Our target is the ATP synthase epsilon chain: MSALKVELVAADRKVWEGEAASVSARSIDGELGILPGHTPLLGVLVTGDVRIHTGGGTETVTIDSGFLSVDHDRVVIVADNVDAASLTSAQTA

We start from this antibody Fv: VH: QVQLVQSGAEVKKPGASVKVSCKASGYTFNRHFLHWVRQAPGQGLEWMGYIIPPIGETNYHQNFKDRVTMTRDTSISTAYMELSRLRSDDTAVYYCARLIQIERQGTGFDPWGQGTTVTVSS VL: DIVMSQSPSSLSASVGDRVTITCKSSQSIYNSYVGKNLLAWYQQKPGKSPKLLIYWASSRASGVPDRFSGSGSGTDFTLTISSLQPEDFATYYCQQEYSGYTFGQGTKLEIK

This is the structural model for those sequences.
Amino acid sequence: MSALKVELVAADRKVWEGEAASVSARSIDGELGILPGHTPLLGVLVTGDVRIHTGGGTETVTIDSGFLSVDHDRVVIVADNVDAASLTSAQTA
Amino acid sequence: QVQLVQSGAEVKKPGASVKVSCKASGYTFNRHFLHWVRQAPGQGLEWMGYIIPPIGETNYHQNFKDRVTMTRDTSISTAYMELSRLRSDDTAVYYCARLIQIERQGTGFDPWGQGTTVTVSS
Amino acid sequence: DIVMSQSPSSLSASVGDRVTITCKSSQSIYNSYVGKNLLAWYQQKPGKSPKLLIYWASSRASGVPDRFSGSGSGTDFTLTISSLQPEDFATYYCQQEYSGYTFGQGTKLEIK
């Protein structure tokens, strides 16, 4: 059973982390959809929503700009600005 | 022309450190993973790890994890690999290589840098 | 780590010959998400850096002559050079990308 291990980082702080079934985001090259088994990808993110689909529901985070990397089911999203109030389940340290 | 140009050959004593640079040109440095691979004399290729240039995150092979540090300076499109506590069996040619993306999927290393010979001897 | 085993370790052949090099992985390297085997082939000439020939087991990289072809699936893979040319003298490496990045030990091809 495969899952993504996701980290969302803003202002050098981890804003969210957890396991997910998928992640979607808007890149300069079009919409990204990341599932377990995705090969390495480095995406440049534009203004839009990052959606993290977990077993408990979907977490939606609006960002201005950033980067998304994936490698062997590890997804790292680094954003310049994050609207943390849009997170429905707070994942704090 | 898509190129990776590496720093020149190094001769080091056991216990020292070496830092190899890899300057990219002809492509967008921040859009590709950058890998490091070494090749001991007369031997095959050994993957060392990668760095994700815009993010700065790294992933190291377990054999190098406690001795290698990979960094970059995105303002000059340059990656660095530093290997510490050198041993004679670290004598090798060290390559940087770009992971290409085909249909948004990372696969294959192209191009490779020209290689940097590091010789570790007493 | 996934072990990649190449055979033969070396071979000699004449210009015009068909040459086959095999590569076996210690486990399947098929990725069902992309529907591809995550195997690459590289050519390395003496004193030079490697050059990508094949990715996803059978896709030729840009600029690679069509005499180079890759095949296989799961654990068994083959690089074929259909009509050997003088410039094909080199060592050839397979590489898996399924779990980490490991290379075969290499196959040295000598031209008579």

Every structure and every change in binding here is predicted by a computational model, not measured.

We begin with heavy p.Arg104Leu/light p.Tyr33Asn, numbering sequentially along each chain. Heavy Arg104, in CDR-H3, hydrogen-bonds to the backbone of target Asp29 and Glu31. Light Tyr33, in CDR-L1, bonds to the backbone of target Gly33 and lies against Leu35, Gly37 and His38. The pair is expected to reduce affinity. No reliable bound structure emerges, but the shorter side chains probably cannot reach those backbone partners.

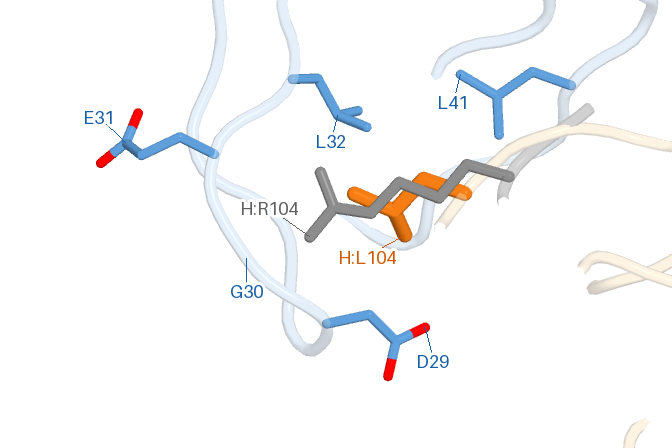
Heavy p.Arg104Leu, with the old side chain in gray, the new one in orange, and target Asp29 to Leu32 and Leu41 in blue. Dashes in these pictures mark polar contacts in a single prediction; a bond that most other predictions lack is treated as absent in the text.

Again from the starting design, we try heavy p.His32Tyr/p.Ile55Trp. His32, in CDR-H1, grazes target Leu42, while Ile55, in CDR-H2, rests on target Phe67 and Val78. Predicted affinity increases, making this the current lead. Tyr32 remains marginal, but Trp55 also covers target Leu42, Ser69 and Val76. A broad indole plausibly suits this largely hydrophobic strand surface, although neither mutation is tested alone.

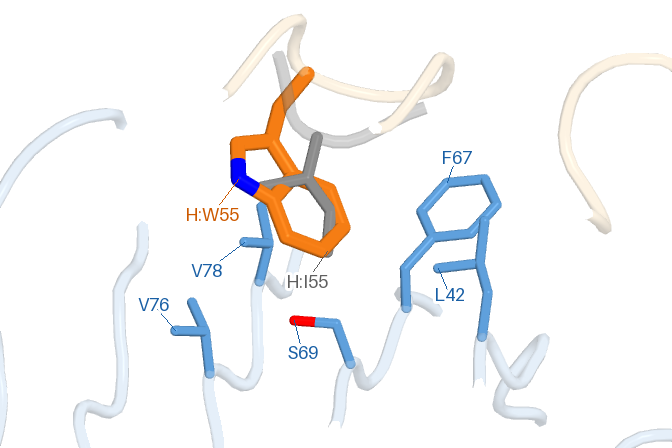
Heavy p.Ile55Trp with target Leu42, Phe67, Ser69, Val76 and Val78.

Next comes heavy p.Gln101Glu/p.Arg104Gly, in CDR-H3. Gln101 touches target Leu41 and bonds to the Leu42 backbone, while Arg104 holds the target stretch from Asp29 to Leu32. This variant is expected to be a weaker binder than the current lead. Glu101 keeps its predecessor's contacts, whereas Gly104 only brushes target His38 and Leu41. The lost arginine bonds may be responsible, but so may the new negative charge or a floppier loop.

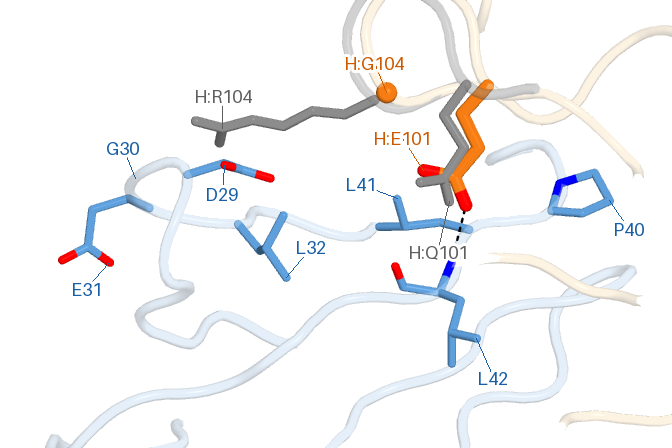
Heavy p.Gln101Glu/p.Arg104Gly with target Asp29 to Leu32 and Pro40 to Leu42.

Now consider heavy p.Asn30Ile/light p.Tyr98Leu. Heavy Asn30, in CDR-H1, sits against target Phe67, and light Tyr98, in CDR-L3, bonds through its backbone to target His72. Predicted affinity is essentially unchanged, so the current lead stays. Both contacts survive, which makes sense: isoleucine can lie against a ring, and a backbone bond needs no particular side chain.

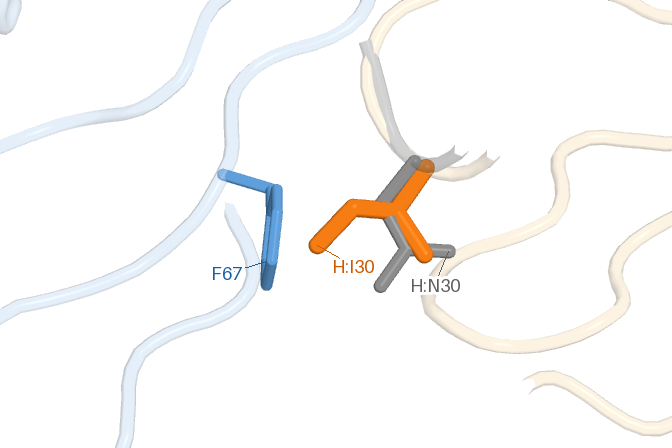
Heavy p.Asn30Ile beside target Phe67.

The same heavy mutation returns in heavy p.Asn30Ile/p.Gln105His. Asn30 meets target Phe67, and Gln105, in CDR-H3, hydrogen-bonds to target His38 and Thr39. The variant is expected to bind about equally well and is not kept. Ile30 meets Phe67 again, while His105 bonds to and leans on Thr39 alone. Its ring packing may make up for the lost bonds.

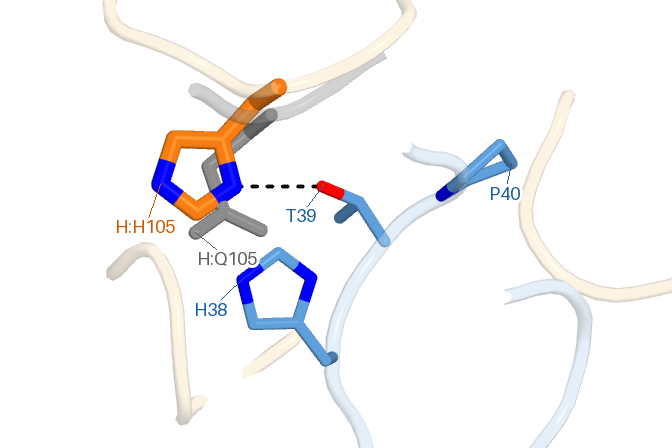
Heavy p.Gln105His with target His38, Thr39 and Pro40.

What about light p.Tyr98Leu by itself, where the tyrosine's backbone bonds to target His72? Predicted affinity holds steady, and we keep the current lead. Leucine makes the same bond, suggesting that the aromatic ring contributes little.

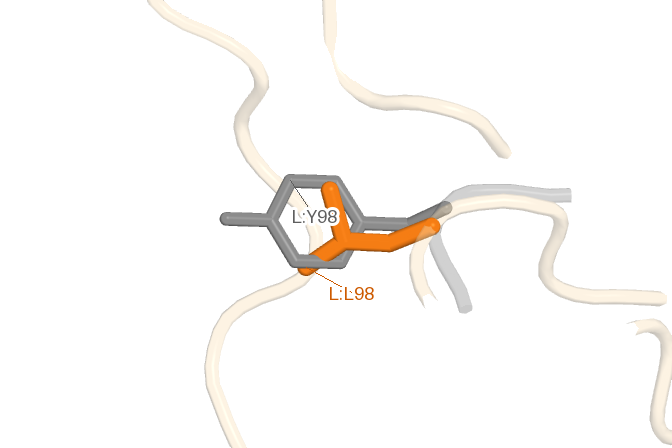
Light p.Tyr98Leu, with no target residue near enough to draw.

We turn to heavy p.Pro54Lys/light p.Tyr33Phe. Heavy Pro54, in CDR-H2, nestles against target Leu42 and Phe67. Light Tyr33 bonds to the target Gly33 backbone and touches Leu35, Gly37 and His38. Predicted affinity decreases sharply. The complex cannot be placed with confidence, leaving two suspects: a flexible, charged lysine on a hydrophobic patch, and the missing tyrosine hydroxyl.

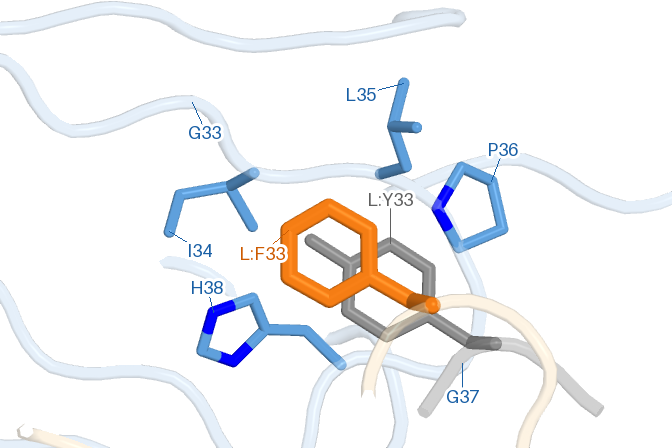
Light p.Tyr33Phe with target Gly33 through His38.

Heavy p.Thr107Ile changes a CDR-H3 residue that has no consistent contact with the target. It is expected to enhance affinity, and it joins the current lead. Ile107 has no consistent contact either. Elsewhere, the light Glu97 backbone gains a bond to target His72, while heavy Asn30 leaves target Phe67 and heavy Gln105 loses its bond to target His38. These contacts do not explain the gain, which might come from loop shape.

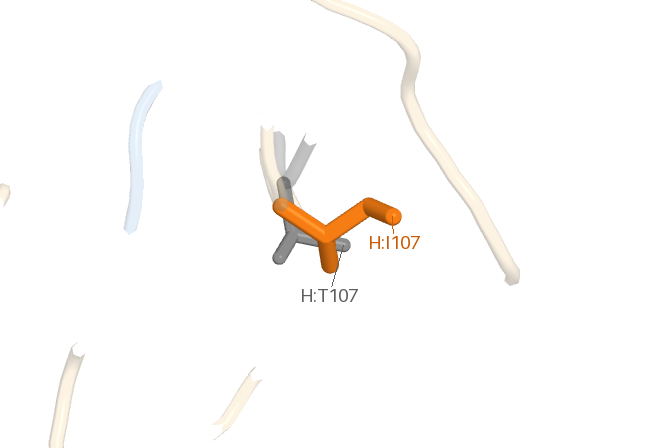
Heavy p.Thr107Ile, with no target residue within drawing range.

On that background we try heavy p.Asn30Asp/p.Pro53Glu. Asn30 now only skims target Leu42 and Phe67, and Pro53, in CDR-H2, just reaches Leu42. This is expected to be a far weaker binder. There is no dependable structure to inspect, but carboxylates probably sit poorly beside this nonpolar surface, and removing proline may loosen the loop.

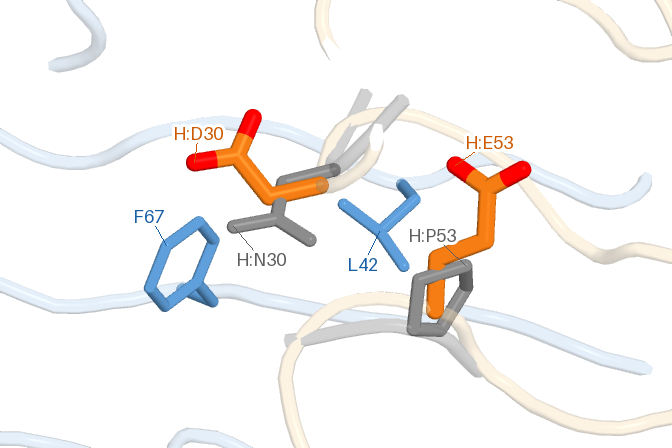
Heavy p.Asn30Asp/p.Pro53Glu with target Leu42 and Phe67.

Take heavy p.Phe33Ile/light p.Asn31Ser. Heavy Phe33, in CDR-H1, presses on target Pro40, Leu41, Leu42 and Asp71. Light Asn31, in CDR-L1, bonds to the backbone of target Gly37. The combination is expected to reduce affinity greatly. With no trustworthy bound arrangement, we can only infer that isoleucine fills the ring's space poorly, that serine falls short of the backbone, or both.

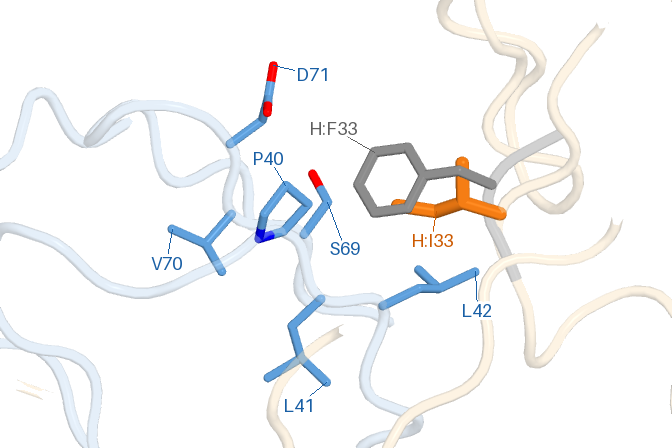
Heavy p.Phe33Ile with target Pro40 to Leu42 and Ser69 to Asp71.

Next is heavy p.Trp55Tyr/light p.Val34Asp. Heavy Trp55 spans target Leu42, Phe67, Ser69, Val76 and Val78, and light Val34, in CDR-L1, touches target Thr39. Here predicted affinity decreases. Tyr55 keeps Phe67 and Val78 and hydrogen-bonds to Ser69, but gives up Leu42 and Val76. Asp34 hardly reaches target Gly37 and Thr39, and the CDR-H3 contacts shift. Thinner nonpolar packing at either site could account for the loss.

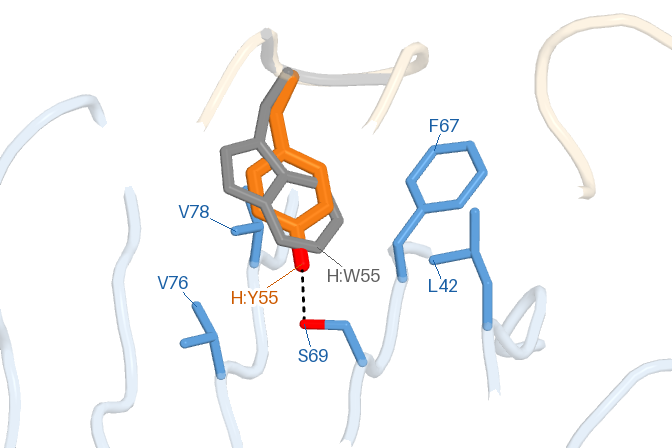
Heavy p.Trp55Tyr with target Leu42, Phe67, Ser69, Val76 and Val78.

In heavy p.Asn30Ile/p.Gly108Ser, we replace an asparagine that skims target Leu42 and Phe67, and a CDR-H3 glycine with no stable target contact. The variant is expected to be a stronger binder and becomes the current lead. Ile30 settles against Phe67, while Ser108 makes no stable contact. Heavy Gln105 gains backbone bonds with target Thr39, heavy Gln101 moves its bond from the target Leu42 backbone to that of Pro40, and heavy Arg104 releases target Asp29 and Gly30. Since Ile30 brought no gain in earlier pairs, serine may be helping by reshaping CDR-H3, but no variant isolates it.

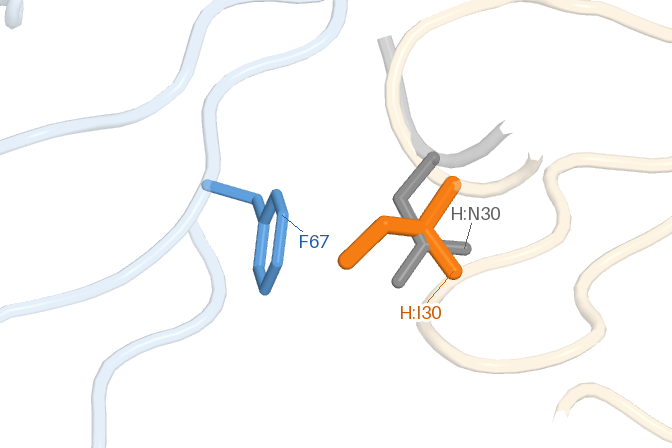
Heavy p.Asn30Ile next to target Phe67.

From there we try heavy p.Phe33Met/p.Ile52Gly. Phe33 now lies against target Pro40, Leu41 and Ser69, and Ile52, in CDR-H2, against target Leu42. Predicted affinity decreases steeply. The binding geometry is uncertain, but trading a rigid ring for a flexible chain while deleting another side chain probably hollows out the hydrophobic contact.

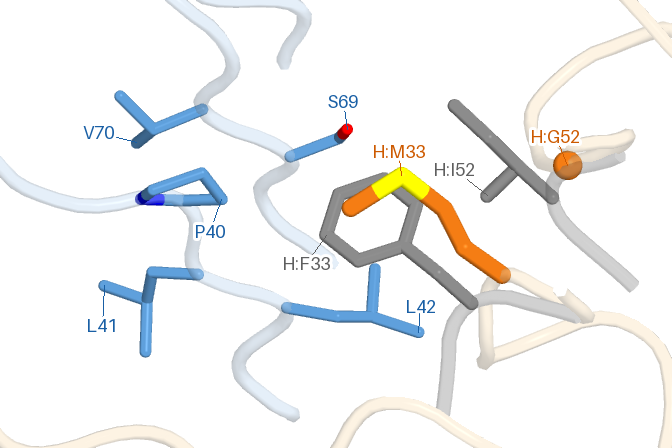
Heavy p.Phe33Met/p.Ile52Gly with target Pro40 to Leu42, Ser69 and Val70.

Heavy p.Phe33Glu changes only that ring, which covers target Pro40, Leu41 and Ser69. The result is expected to be a much weaker binder. No convincing complex is found, but this time the loss belongs to one position. Glutamate likely sacrifices packing and buries a negative charge near target Asp71.

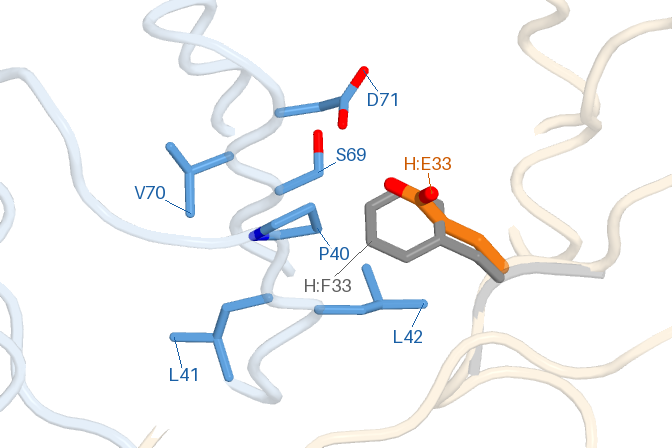
Heavy p.Phe33Glu laid onto the earlier design's pose, with target Pro40 to Leu42 and Ser69 to Asp71.

With heavy p.Ile30Leu, we swap the isoleucine resting on target Phe67 for its isomer. Predicted affinity stays about level, and isoleucine is retained. Leu30 only glances off target Leu42 and Phe67, which suggests that close packing here matters little.

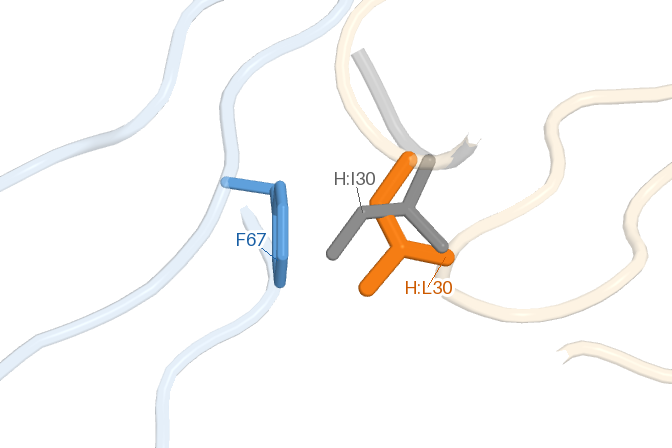
Heavy p.Ile30Leu beside target Phe67.

The best design overall therefore carries heavy p.Asn30Ile/p.His32Tyr/p.Ile55Trp/p.Thr107Ile/p.Gly108Ser, with the light chain unchanged: VH: QVQLVQSGAEVKKPGASVKVSCKASGYTFIRYFLHWVRQAPGQGLEWMGYIIPPWGETNYHQNFKDRVTMTRDTSISTAYMELSRLRSDDTAVYYCARLIQIERQGISFDPWGQGTTVTVSS VL: DIVMSQSPSSLSASVGDRVTITCKSSQSIYNSYVGKNLLAWYQQKPGKSPKLLIYWASSRASGVPDRFSGSGSGTDFTLTISSLQPEDFATYYCQQEYSGYTFGQGTKLEIK

It is expected to be a far stronger binder than the starting design, though its interface is predicted with only moderate confidence.

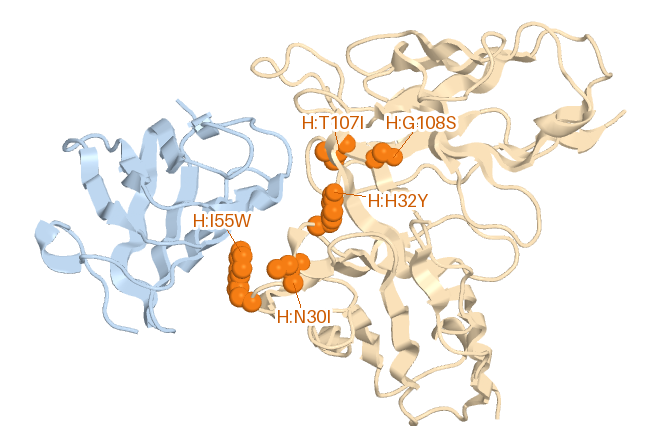
The whole final complex, with the target in pale blue, the binder in pale orange and the mutated side chains as orange spheres.

So what does this target want? The predictions favor broad hydrophobic cover over target Pro40, Leu41, Leu42, Phe67, Val76 and Val78. The clearest case is heavy Phe33, supported by heavy Ile52, Pro54 and a large aromatic at position 55, where the evidence leans toward tryptophan.

Around that core, they favor polar partners. Heavy Gln101, heavy Gln105 and light Asn31 bond to the target loop from Gly37 to Pro40, with light Tyr33 alongside. Heavy Tyr50 and light Tyr101 bond to target Asp71, and the CDR-L3 backbone holds target His72. Heavy Arg31 and Glu57 form salt bridges with target Asp29 and Arg74, respectively. Many of these contacts are never varied, so their individual worth is unknown.

Heavy position 30 and light position 98 tolerate aliphatic replacements, and heavy Ile107, which ends up against target Pro40, shows that a position with no initial contact can still raise predicted affinity. The predictions argue against putting charge on the hydrophobic patch, shrinking the side chains that cover it, replacing the CDR-H2 prolines, or removing groups that bond to the target's backbone, though most of those warnings rest on paired mutations.